User: A tryptophan on one of the target's helices sits in the site that my nanobody is modelled against. The target is a uracil-DNA glycosylase-like domain-containing protein from Bacillota.

Target sequence: MLVGFDPITSKEPYVLILGSMPSITSLEKQEYYGFAHNHFWKFMANIFAMPTDTYEQKKAIIRKRHLALWDVIHSCEREGSLDSAIRKERVNDIAGFIQKHTTIRLVICNGKKSYELYQKHFQNLGVSCVYLGSTSNANRSIKENILYEQWKQTLWEALGYGNKTM

Starting nanobody: EVQLLESGGGEVQPGGSLRLSCAASGFTFSKYVMSWYRQAPGKQREWVSVIGIDGWTIYAESVKGRFTISRDNAKNTLYLQMSSLRAEDTAVYYCTSHRFDDDDPLELEEYWGQGTLVTVKP

Backbone model:
Amino acid sequence: MLVGFDPITSKEPYVLILGSMPSITSLEKQEYYGFAHNHFWKFMANIFAMPTDTYEQKKAIIRKRHLALWDVIHSCEREGSLDSAIRKERVNDIAGFIQKHTTIRLVICNGKKSYELYQKHFQNLGVSCVYLGSTSNANRSIKENILYEQWKQTLWEALGYGNKTM
Amino acid sequence: EVQLLESGGGEVQPGGSLRLSCAASGFTFSKYVMSWYRQAPGKQREWVSVIGIDGWTIYAESVKGRFTISRDNAKNTLYLQMSSLRAEDTAVYYCTSHRFDDDDPLELEEYWGQGTLVTVKP
């Protein structure tokens, strides 16, 4: 039985980012997106112009930029790290989290599995939900540069950067 | 006053090389993410590459392996080393910078240069 992480959140999150379940490397390190070749933190560093040399710096991006970070799965059985191997999943109380953090205006699902589980277990909660291609380096369905621009545009629009409309 | 001044453009034969530079002034260069964009005649502007404050780089697939983005924080200069140039690389190349204010998370600072022309002869 594998157990995922508690959320990392800013005081007033505007965007909740959801993965499916931490990789083996992430669980061993006890760090979100702990596998060095996962693109997530490289994207965050470039999107927000903040350092990511340490996990404390990585978490500072989440806290300072009105983000929250979690996974859909609380616990599951899995051999390896692939989303396709996930069995007997139990989900986190994402609805309760969104109800508690009423500033959340967008949920971004990091990958198709996260999105499918979110749609399956959570009805329309009055908050927009989109999925973006997974930041895992195992994702071969989209080129890294296109994925980077999708993450940047989605985050910048949701956070209202450089304009007054959302 | 913030300025981004691109240079190093010119005409080159296919397979040739050019090095673009972007001299930055009026802001703390090391705190900004730096990017190159390009716009070919009659086409939409497209992203080429980005280099972060930690030195992370990402490239458009069409230039990966041929172009190298780099920065020299001591000289306040962004570079794009271009090699194995092709006709489709003909464009005006723009230097850009962005960061966010530490105290105002809605304050995006984004600056653009005026561009430098690269022409790859047929």

How should I read the comparisons?

Model: Every structure and every effect on binding is computed rather than measured, reflecting how a prediction rates the interface. Each variant is compared with the baseline, the best design so far, and a replacement carries forward only if it improves on that. Numbering is sequential along each chain, not an antibody scheme.

User: Binder T57, in CDR2, only grazes target K42. True or false: T57->S would boost affinity.

Model: False; predicted affinity stays level. Serine grazes the same lysine, so the missing methyl probably contributes little. Binder W56 loses its hydrogen bond to target T52 at no evident cost.

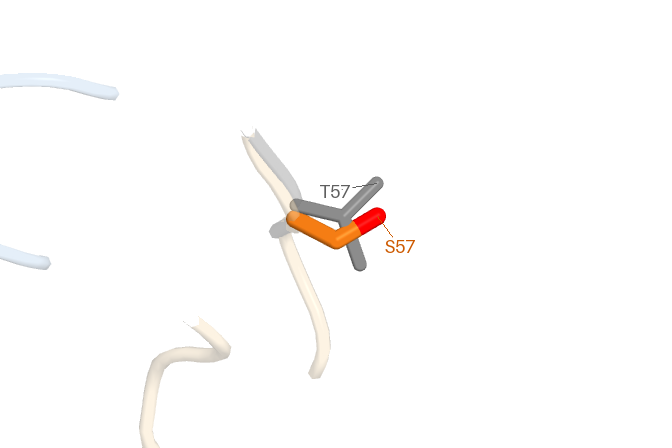
Binder T57->S, with the old side chain gray and the new one orange; target residues, blue in close-ups, are too distant to appear here. Dashes in these pictures mark polar contacts in a single prediction; the discussion ignores those that don't recur across predictions.

User: Binder I58, in CDR2, rests against target K42, F43, E144 and Y148. Does the I58->Y variant retain less affinity than the baseline?

Model: Yes, it is predicted to retain less. Tyrosine keeps target K42, reaches A45 and hydrogen-bonds to T52, but leaves the other three partners. The ring seems too large for the space isoleucine fills.

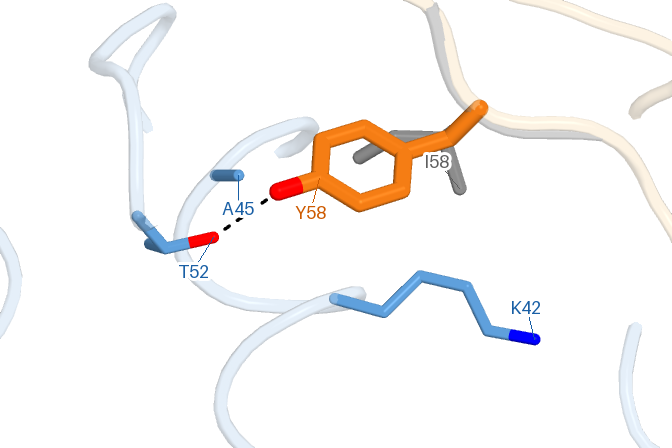
Binder I58->Y with target K42, A45 and T52, the old binder laid onto the new pose.

User: Binder Y59 brushes target N145. Can I order Y59->N without worrying about losing binding?

Model: Yes, binding is expected to hold steady. The asparagine makes a backbone hydrogen bond to target N145, while binder D54 loses its bonds to target T52, perhaps an even trade.

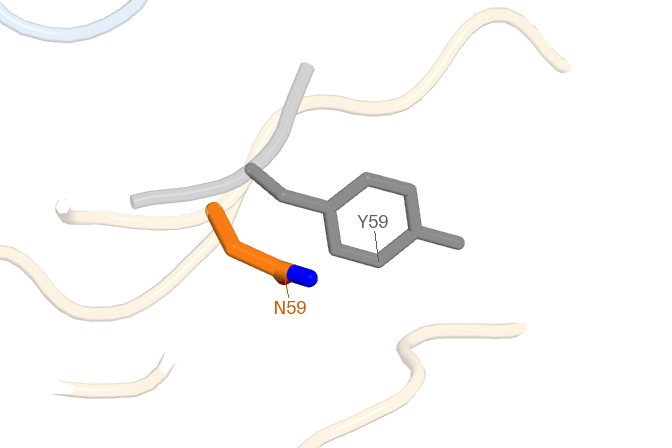
Close-up of binder Y59->N.

User: Binder V33, in CDR1, lies against target N46 and A49. True or false: V33->A would raise affinity.

Model: False; modelled affinity is about the same. Alanine keeps only target A49, and binder E110 picks up target W156. A smaller side chain appears tolerable here.

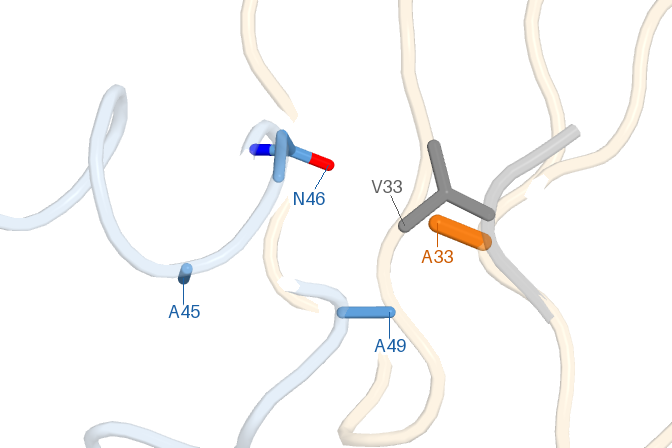
Binder V33->A beside target A45, N46 and A49.

User: Binder K31, also in CDR1, hardly reaches target A49. Does K31->L leave less affinity than the baseline has?

Model: No, it is predicted to retain about the same. Leucine makes equally faint contact, so its greasy surface probably has little to bury against.

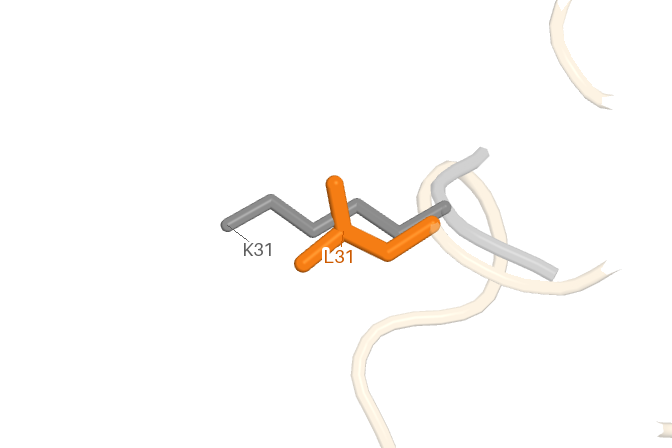
Close-up of binder K31->L.

User: Binder R99, in CDR3, also just skims target A49. Can I order R99->I without losing binding?

Model: No, predicted binding drops sharply. The variant cannot be placed reliably on the target, so contacts offer no explanation. Isoleucine branches close to the backbone and might distort the loop.

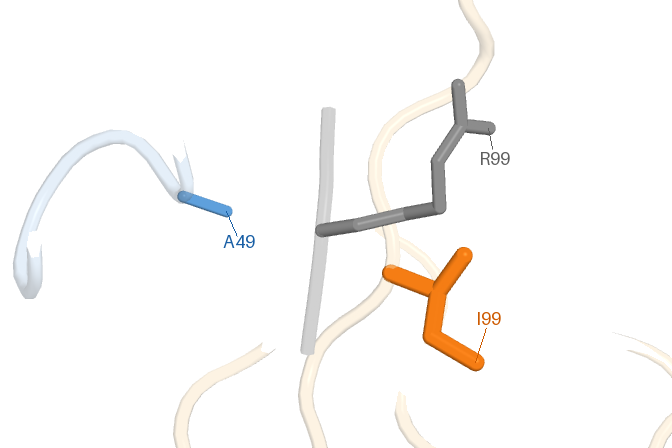
Binder R99->I near target A49.

User: Back to binder V33, against target N46 and A49. True or false: V33->M would boost affinity.

Model: False; computed affinity goes down, and no dependable binding geometry emerges. Since alanine is tolerated, methionine may simply be too long.

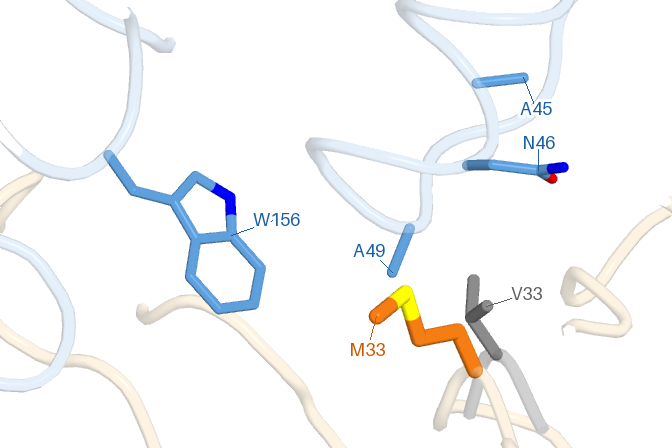
Binder V33->M with target A45, N46, A49 and W156.

User: Binder V50, in CDR2, contacts target N46 and Y148. Does the V50->Y variant retain less affinity?

Model: Yes, the prediction is for less. Tyrosine keeps target Y148 and hydrogen-bonds to E149 and K152. However, binder W47 loses target Y148, binder I53 loses target A49, and binder D54 loses its bond to the target T52 backbone. The added bulk likely displaces its neighbours, outweighing the new bonds.

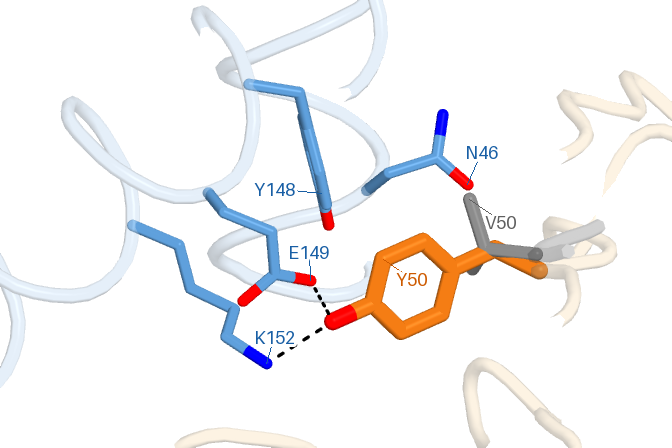
Binder V50->Y among target N46, Y148, E149 and K152.

User: Binder G52 hydrogen-bonds through its backbone to target N46. Is G52->D safe to order?

Model: No, binding is expected to drop. The modelled complex is too uncertain to read, but a charged side chain may not fit where glycine lets the backbone approach so closely.

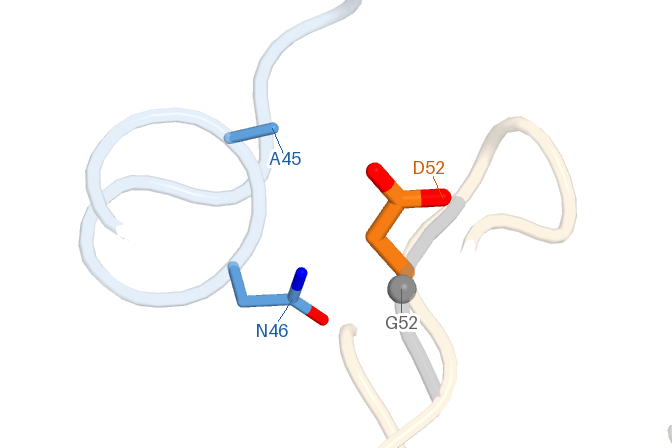
Binder G52->D beside target A45 and N46.

User: Binder Y59 still only brushes target N145. True or false: Y59->D would increase affinity.

Model: False; predicted affinity stays level. Aspartate makes the same marginal contact. Together with the asparagine variant, this suggests that the side chain matters little.

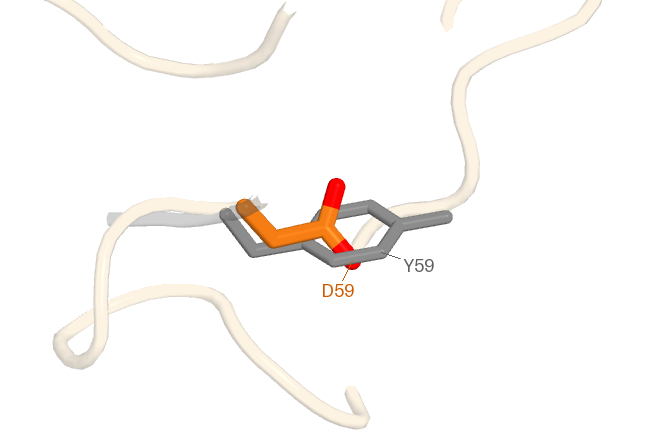
Close-up of binder Y59->D.

User: Binder E107, in CDR3, has no consistent target partner. Does the E107->L variant retain less affinity than the baseline?

Model: No, it is predicted to hold more, and becomes the baseline. Leucine only grazes target Y161. Binder I58 gains target N145, while some contacts disappear, including binder K64's salt bridge to target E144. These shifts don't clearly explain the gain, though a nonpolar residue may suit this leucine-rich stretch better than a charge does.

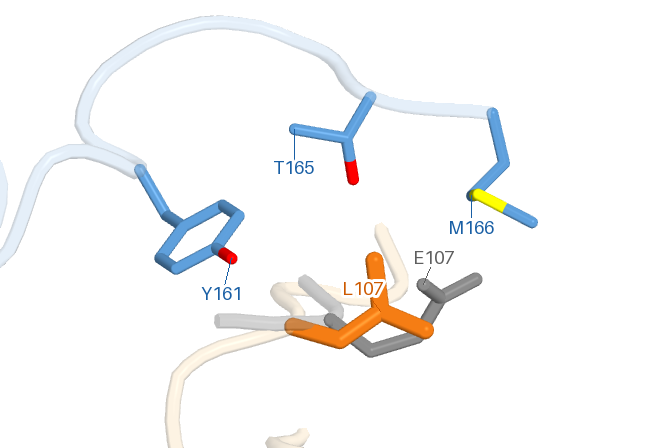
Binder E107->L with target Y161, T165 and M166.

User: In this baseline, binder L106 nestles among target Y14, H66, L159 and Y161. Can I order L106->D without risking binding?

Model: No, modelled binding falls. Aspartate hydrogen-bonds to target H66 but gives up leucine's packing. This largely hydrophobic patch probably repays little of the cost of stripping water from a carboxylate.

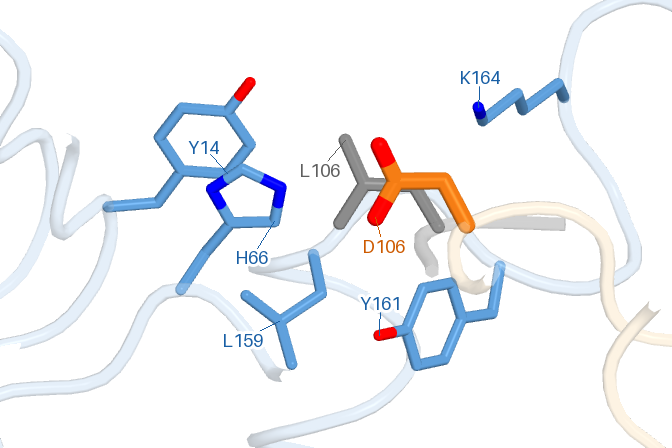
Binder L106->D among target Y14, H66, L159, Y161 and K164.

User: Binder V33 still touches target N46 and A49. True or false: V33->T would boost affinity.

Model: True, predicted affinity goes up by a large margin, and the replacement joins E107->L in the baseline. Threonine sits against target N46 and hydrogen-bonds to its backbone. A backbone bond to that asparagine also shifts from binder G52 to binder W56, and CDR3 gains backbone bonds to target K64 and G162. Threonine likely works by keeping valine's size while adding a hydroxyl, which neither alanine nor methionine offers.

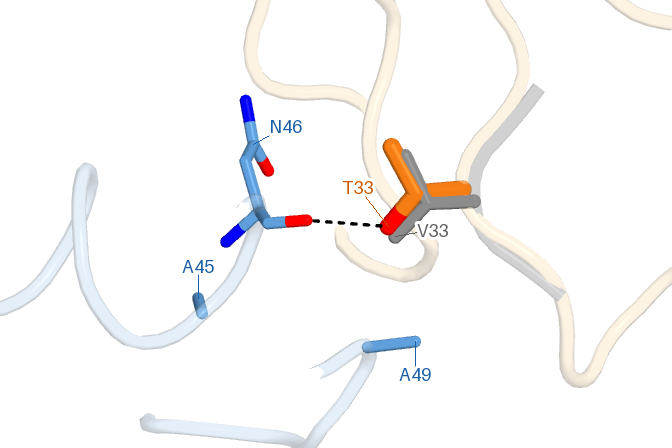
Binder V33->T beside target A45, N46 and A49.

User: Binder R99 remains in faint contact with target A49. Does the R99->G variant retain less affinity?

Model: No, it is computed to hold more, so this replacement also enters the baseline. Glycine hardly reaches target A49 either, and binder W112 gains target M166 while a few CDR3 contacts lapse. Direct contact explains little. Glycine may let the loop adopt a favorable shape that arginine hinders and isoleucine strongly resists.

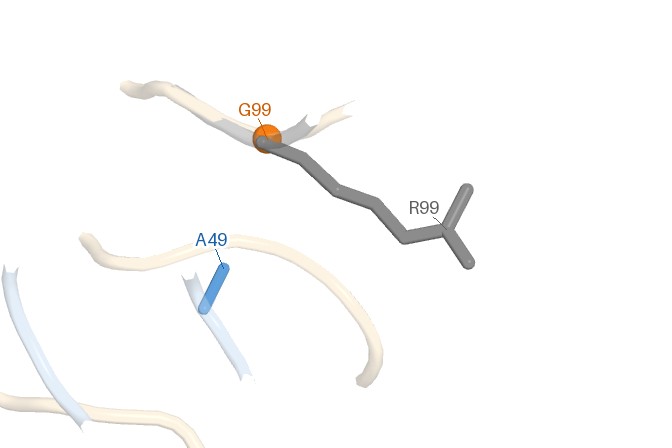
Binder R99->G near target A49.

User: Binder I58 now meets target K42, F43, E144, N145 and Y148. Can I order I58->L without worrying about binding?

Model: No, binding is predicted to drop. Leucine keeps only target E144 and Y148. With tyrosine also unfavorable, the site seems to need isoleucine's particular shape as well as its hydrophobicity.

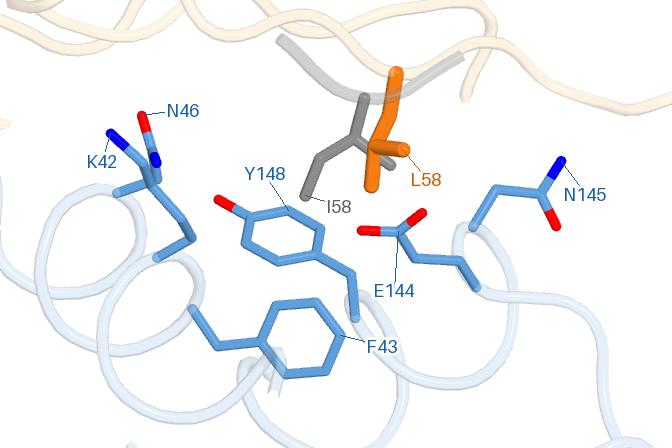
Binder I58->L with target K42, F43, N46, E144, N145 and Y148.

User: Binder I53, in CDR2, lies along target A49, M50 and P51. True or false: I53->V would improve affinity.

Model: False; expected affinity stays level, and the baseline stands. Valine touches the same loop residues, so isoleucine's extra carbon looks dispensable.

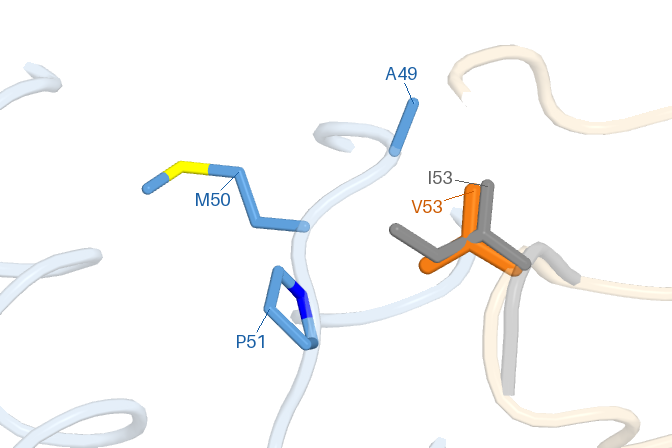
Binder I53->V against target A49, M50 and P51.

User: Which design ranks highest overall?

Model: The one combining V33->T, R99->G and E107->L. It is predicted to bind far better than the start, with a confidently modelled interface.

Final nanobody: EVQLLESGGGEVQPGGSLRLSCAASGFTFSKYTMSWYRQAPGKQREWVSVIGIDGWTIYAESVKGRFTISRDNAKNTLYLQMSSLRAEDTAVYYCTSHGFDDDDPLLLEEYWGQGTLVTVKP

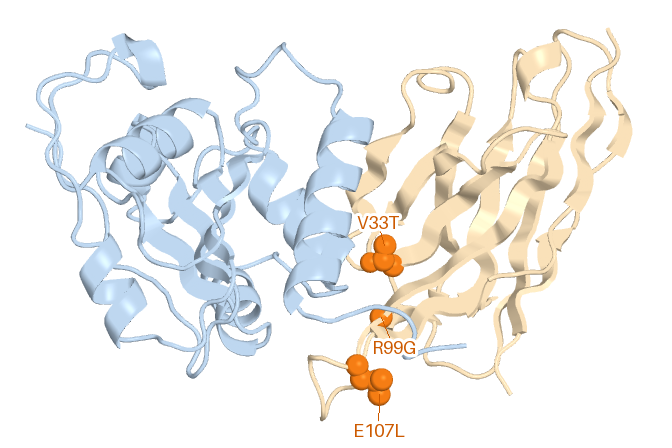
The whole final complex, target pale blue and binder pale orange, with side chains that differ from the start as orange spheres.

User: What does this target want from a binder?

Model: The predictions favor a close fit against its helices, with a compact hydrogen-bonding threonine at binder position 33 facing target N46, and isoleucine at binder position 58 spanning target F43 and Y148. Nearby, they favor keeping binder V50 and G52, while either isoleucine or valine serves at 53.

In CDR3, they favor hydrophobic binder L106 against target Y14, H66 and Y161, plus leucine at binder position 107 and glycine at 99, though those two make little direct contact. Binder H98 and L108 cover the helix tryptophan, target W156, and binder Y37, W47, D54, W56, F100 and P105 also line the modelled interface, but no variant tests them.

The predictions argue against bulky side chains at binder positions 33 and 50, tyrosine or leucine at 58, aspartate at 52 or 106, and especially isoleucine at 99. Binder positions 31, 57 and 59 appear tolerant, with little to gain from the replacements tried.